The target is a carrier domain-containing protein from Streptomyces, and the sequence used here may be just one domain of it. The site is a largely helical surface, dotted with alanines and charged side chains, together with an adjoining loop.

Target sequence: MNTESVVNGNELEIAAMLEAAISADLELPDGQRVDWHMTFVELGLDSAAVVAVSGVAGERLGLEVPPEWLFDHPTIHDLARFLARKTSPEDDRV

The binder is a nanobody, starting from this sequence: DVQLQASGGGSVQAGGSLRLSCVASQNISFFKLMGWYRQVPGSQRERVALIRDDEIDYAGSVEGRFTISRDNAKNSIYLQMNNLKPEDSAVYYCRAVTWPSYWGQGTQVTVSS

The predicted pose of the binder on its target:
């Protein structure tokens, strides 16, 4: 089992990784924060950036992340919450 | 490159306290999320506590006993561990959660009954 995926499944961990990927794509200065509640469109991501960010998320979480999920969950906060549920065991079924 | 140095581990009897420190070689104000993780030999590393500015998340097993804090001026995060139990014995690692993540080398905590 990939140890990175086990320690990367928390909502905050996912949000921080998405922020880092977006910061790199937008070439933001070191220390500039990305608002987790702005939409990806408002942040200035074009179609190529959406594909790139979805690829990074999938690689780090060890699951397929279709780019369309970024439109369904269009902020770092919403997407991280969604992805955290995808990587969790079903917590209410034990 | 960011290097993280964790310290403050040691041996303590159950019920005791320890304070862990993690000092970064560069400004941690650039990182939103940092945290502490722990690992027992032969097991997977587990999340203990995360901190993003004032937003904090604790593992259920440590909530109420451990307190994470962050001091950007000193490029440090801390973990105050109170009411320690033998099951808290592990190597504790600090992490700057980003892509790629940066990990400290770890500091051993041993709690005897």

Both chains are numbered sequentially, with no antibody numbering scheme. All the structures and outcomes that follow are computed predictions, and none has been measured.

In the starting model, the binder's Tyr37, Arg47 and Arg95 converge on the target's Glu13, while its Leu33 and Val97 cover Ala16. The binder's Lys32 and Asp53 form salt bridges with the target's Glu19 and Arg33, respectively. Each variant is made from the best design so far, which I call the parent.

The first variant is S101F, at a CDR3 serine with no lasting contact on the target. It is predicted to diminish binding sharply. The model cannot place this variant with confidence, so there are no reliable contacts to explain the loss.

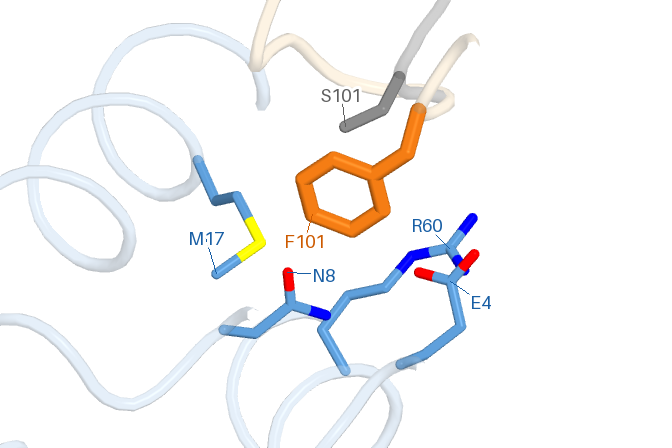
S101F laid onto the parent's pose near the target's Met17 and Arg60, with the old side chain in gray, the new one in orange and target residues in blue. In every panel, a dashed line is a polar contact in that particular model; the text follows the consensus of the predictions, so the two can differ.

W99F changes a CDR3 tryptophan that lies against the target's Ala20, Val56 and Arg60. The variant scores level with the parent, which stays in place. Phenylalanine keeps Val56 and Arg60 but gives up Ala20, suggesting that the full bulk of the indole is dispensable.

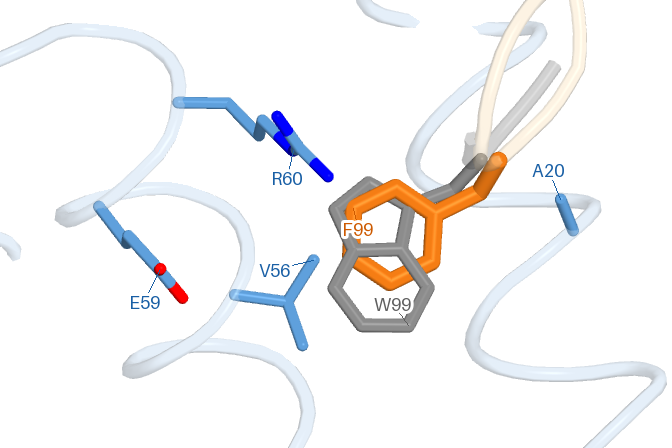
W99F beside the target's Ala20, Val56 and Arg60.

F30I/D53N alters Phe30 in CDR1, which rests on the target's Gly31, and Asp53 in CDR2, the partner of the target's Arg33. The modelled interaction gets weaker, and no trustworthy pose emerges. Asparagine lacks the charge for a salt bridge, which is a plausible cost, but the two changes cannot be separated.

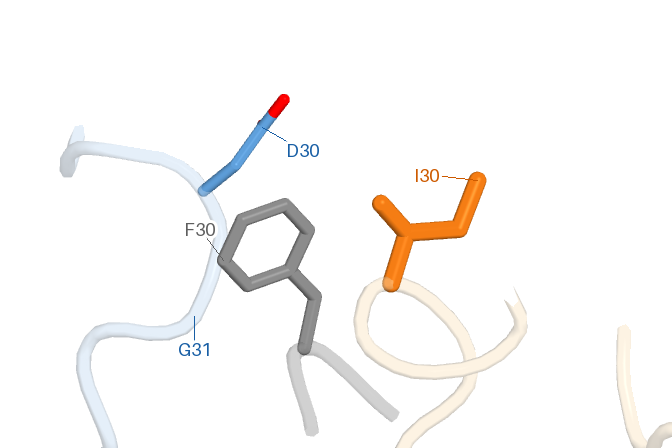
F30I next to the target's Asp30 and Gly31.

L50F/D53E changes the same aspartate along with Leu50, which sits against the target's Asn10, Leu12 and Glu13. Predicted affinity decreases steeply, again with the binder's placement uncertain. The charge is preserved this time, but both side chains grow, and either might spoil a close fit.

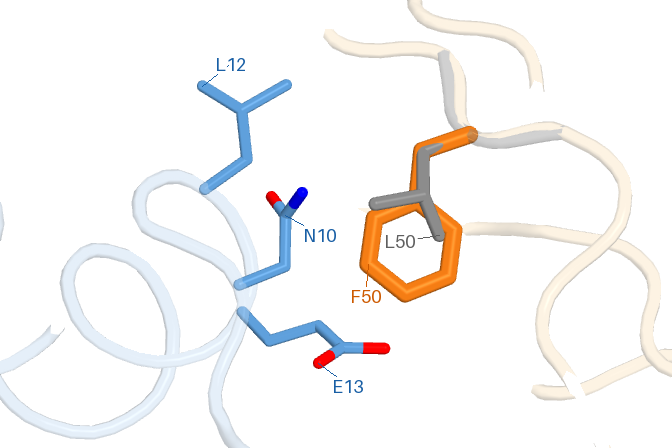
L50F laid onto the parent's pose, with the target's Asn10, Leu12 and Glu13.

In T98G/P100Y, both changes fall in CDR3, where Thr98 only grazes the target's Met17 and Ala20, and Pro100 brushes Arg60. The pair is predicted to boost binding greatly and becomes the parent. Neither new residue does much directly: Gly98 skims Ala20, and Tyr100 has no persistent partner.

Elsewhere, the binder's Lys32 settles onto Ala16 and Ala20 and its Phe31 backbone hydrogen-bonds to the target's Arg33, while its Arg47 lets go of Glu13. Adding a glycine and removing a proline both free the backbone, so the loop may let the binder seat better. Neither change can claim the credit alone.

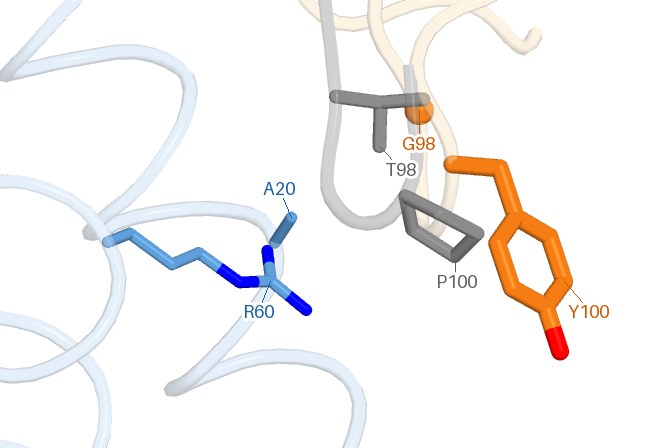
T98G/P100Y with the target's Ala20 and Arg60.

E55Y replaces a CDR2 glutamate that lightly touches the target's Leu12 and Trp36. This variant scores far below the parent. The tyrosine finds no stable contact, and the binder's Arg47 and Arg95 lose their holds on Asn10 and Asn8. The old contacts seem too slight to explain this, so the glutamate's charge may be what matters.

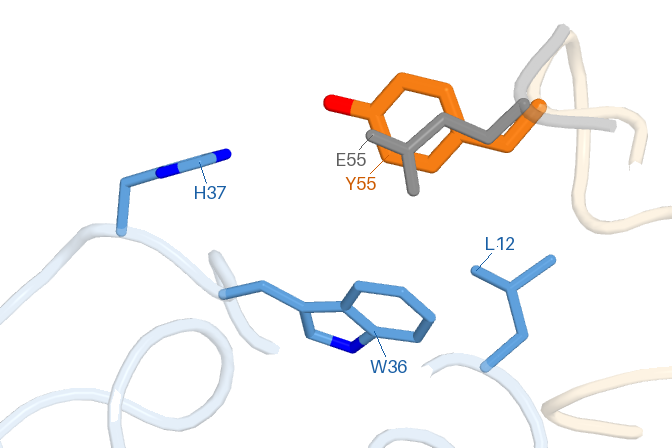
E55Y near the target's Leu12, Trp36 and His37.

S101F now returns in the remodelled CDR3, where the serine still has no regular partner. The modelled interaction gets weaker. The ring does reach the target's Ser5, Glu13 and Met17, but amid other rearrangements the binder loses the Phe31 backbone hydrogen bond and contacts from Arg47 and Leu50. Accommodating the ring in this loop may cost more than it returns.

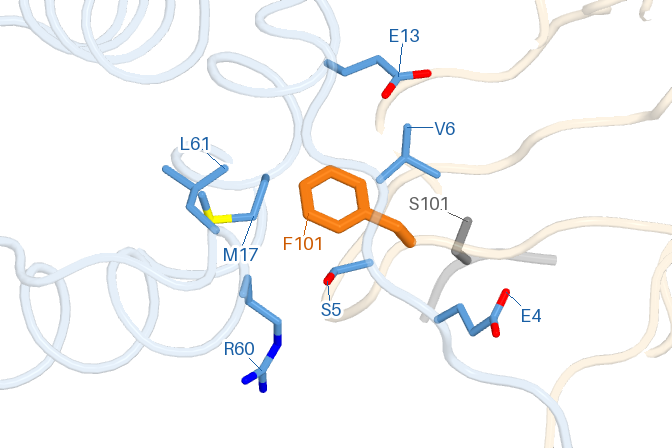
S101F among the target's Ser5, Glu13, Met17 and Arg60.

R52N changes a CDR2 arginine that, in the current parent, forms a salt bridge with the target's Glu19 and lies on Trp36, close to the like charge of Arg33. A large decrease in predicted affinity follows. Asparagine makes only glancing contact with Leu12 and Trp36. The arginine's ion pair and long reach over the tryptophan appear to outweigh any repulsion from Arg33.

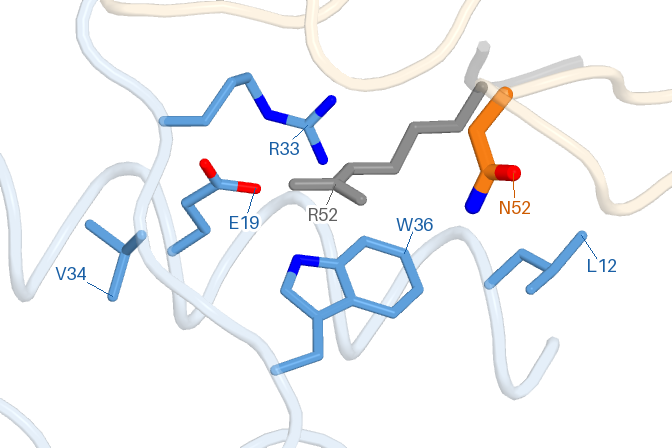
R52N with the target's Glu19, Arg33 and Trp36.

W99Q revisits the CDR3 tryptophan, which by now rests on the target's Ala24. It scores above the parent and takes its place. Glutamine just brushes Ala20 and Asp30, and the binder's Arg52 gains a hydrogen bond to the backbone of Val34, though Phe30 and Phe31 each lose a contact. The glutamine's own contacts do not explain the gain; perhaps a slimmer side chain lets the rest of the binder settle.

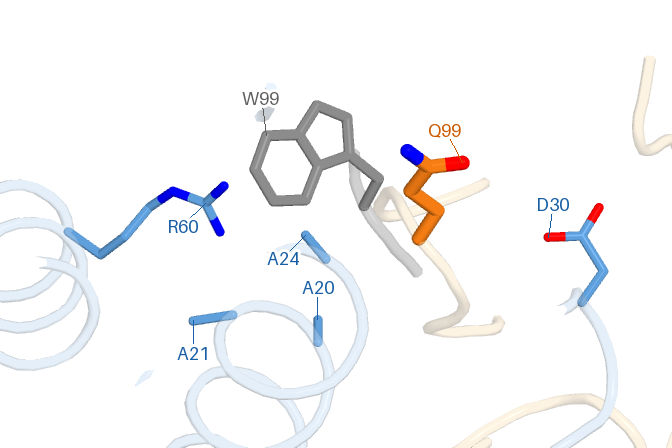
W99Q near the target's Ala20, Ala24 and Asp30.

E55Y/D57Y replaces two CDR2 acids: Glu55, at the fringe of the target's Leu12 and Trp36, and Asp57, which hydrogen-bonds to Asn10. Together they are predicted to diminish binding severely. The pose shifts, with Tyr55 lying on Leu12 and Trp36 and Tyr57 on Asn8 and Gly9. This added packing apparently fails to repay the lost charges and hydrogen bond, although E55Y alone has already been very costly.

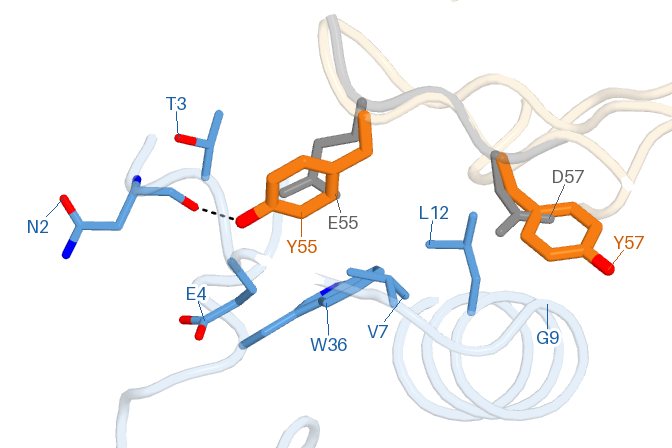
E55Y/D57Y with the old binder laid onto the new pose, near the target's Gly9, Leu12 and Trp36.

E55Y/V97I combines the same glutamate change with one at Val97, a CDR3 residue seated on the target's Ala16. The modelled interaction gets much weaker. In a shifted pose, Ile97 spreads over Glu13, Ala16 and Met17, while Tyr55 holds nothing consistently. Every variant carrying Tyr55 has fared badly, so it is the likelier cause, and the isoleucine's own effect is unknown.

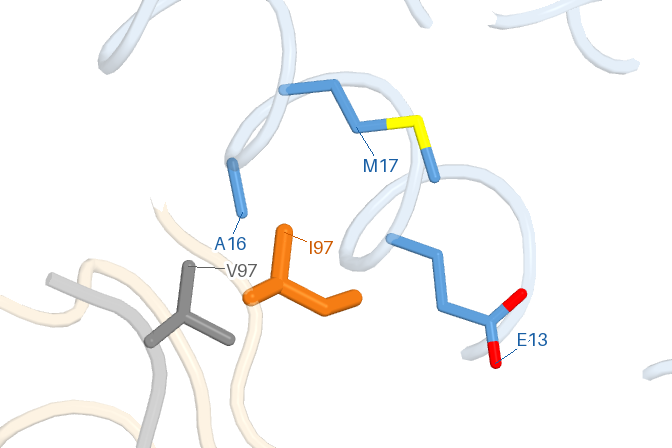
V97I against the target's Glu13, Ala16 and Met17.

Q99L/S101F changes the glutamine that skims the target's Ala20 and Asp30, along with the still unengaged Ser101. Predicted affinity increases, and this variant becomes the parent. The pose shifts so that Leu99 covers Ala20 and Ala21 and its backbone hydrogen-bonds to Arg60. Phe101 lies against Glu13, Met17, Arg60 and Leu61.

Leucine suits the alanine methyl groups, and an aromatic ring suits methionine, leucine and the aliphatic stems of the charged residues. Both earlier S101F variants had tryptophan at 99, so the ring's value probably depends on its neighbours and the pose. Without a test of Q99L alone, the gain belongs to the pair.

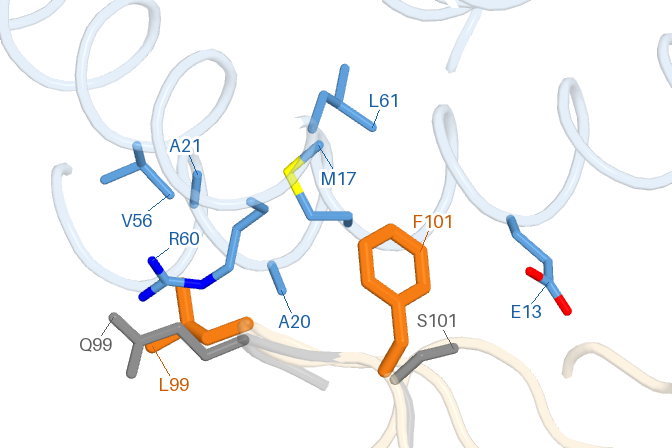
Q99L/S101F with the old binder laid onto the new pose, among the target's Met17, Ala20, Ala21, Arg60 and Leu61.

K32G/L33I alters two CDR1 residues: Lys32 lies across the target's Ala16, Glu19 and Ala20, and Leu33 across Leu12, Glu13 and Ala16. The variant scores below the parent. Glycine hardly reaches Ala16 and Arg33, and isoleucine keeps Leu12 and Ala16 but loses Glu13. Thinner coverage of the helix is the likely reason, with each change's share unresolved.

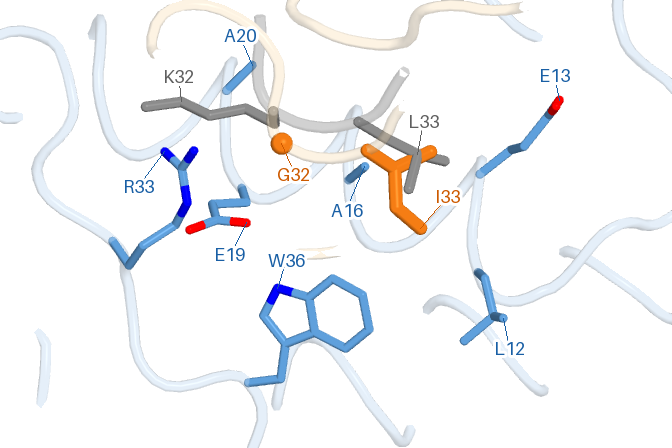
K32G/L33I with the target's Leu12, Glu13, Ala16, Glu19 and Ala20.

G98S adds a side chain to the CDR3 glycine, which is in marginal contact with the target's Ala16, Met17 and Ala20. Predicted affinity is essentially unchanged, and the parent is kept. Serine makes the same faint contacts, so there seems to be room for a small residue other than glycine.

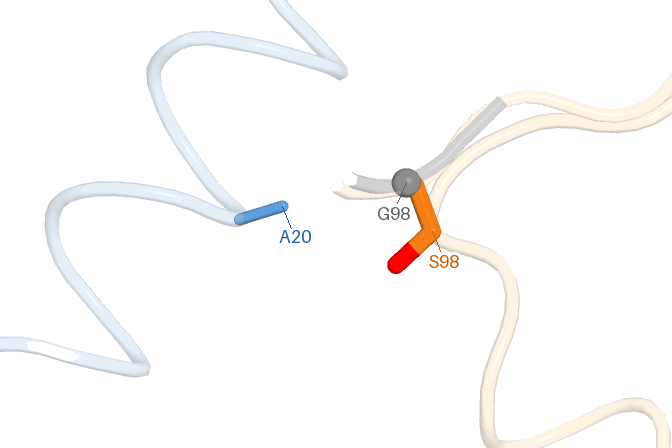
G98S beside the target's Ala20.

F101A removes the ring that lies against the target's Glu13, Met17, Arg60 and Leu61. It is predicted to diminish binding. Alanine contacts only Val7, and the binder's Val97 loses Met17 as well. This single change supports the idea that the ring contributes once the surrounding loop suits it.

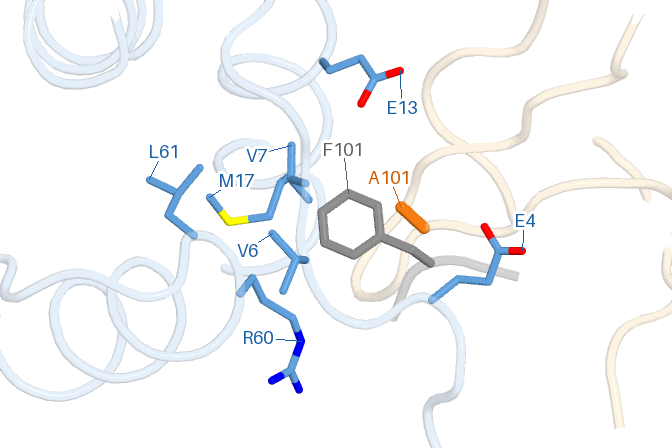
F101A with the target's Val7, Glu13, Met17, Arg60 and Leu61.

F30W enlarges a CDR1 phenylalanine that now only grazes the target's Asp30. The modelled interaction stays about as strong, so the change is not carried forward. Tryptophan rests more fully on Asp30, but a ring against an acidic loop residue probably adds little.

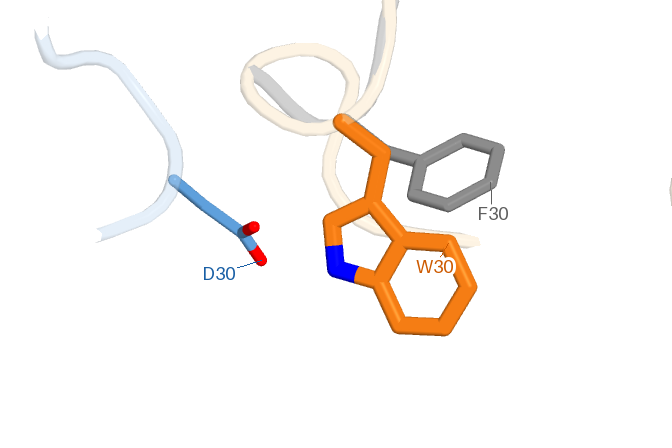
F30W next to the target's Asp30.

The best design overall is therefore the one produced by Q99L/S101F. It differs from the start by T98G/W99L/P100Y/S101F, all in CDR3, and scores far above it, with a confidently predicted interface.

Final sequence: DVQLQASGGGSVQAGGSLRLSCVASQNISFFKLMGWYRQVPGSQRERVALIRDDEIDYAGSVEGRFTISRDNAKNSIYLQMNNLKPEDSAVYYCRAVGLYFYWGQGTQVTVSS

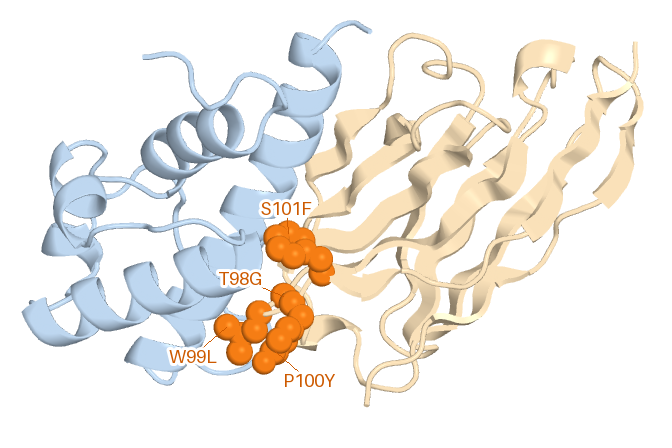
The final complex, with the target in pale blue, the binder in pale orange and the side chains that differ from the start as orange spheres.

For this target, the predictions favor a binder that covers the exposed helical surface with well-fitted nonpolar side chains. In CDR3, that means a small residue at 98, leucine at 99 over the target's Ala20 and Ala21, and phenylalanine at 101 against Met17, Arg60 and Leu61. Tyr100 accompanies them, and in the final model both lies on Arg60 and hydrogen-bonds to it. The binder's Leu33, Leu50, Val97 and the long stem of Lys32 extend the cover from Leu12 to Ala20.

Around that core, the models favor complementary polar groups. The binder's Arg95 and Tyr37 hold the target's Glu13, and its Arg52 pairs with Glu19 while lying on Trp36. Its Asp53 and Glu55 both form salt bridges with Arg33 in the final pose, which may help explain the poor showing of tyrosine at 55.

The predictions argue against replacing the CDR2 acids with aromatics, shortening Arg52, trimming the Lys32 and Leu33 pair, or placing phenylalanine at 101 while tryptophan occupies 99. Extra bulk at 30 brings no predicted benefit. The CDR3 positions are best judged together, since the same ring can help or hinder depending on the loop that carries it.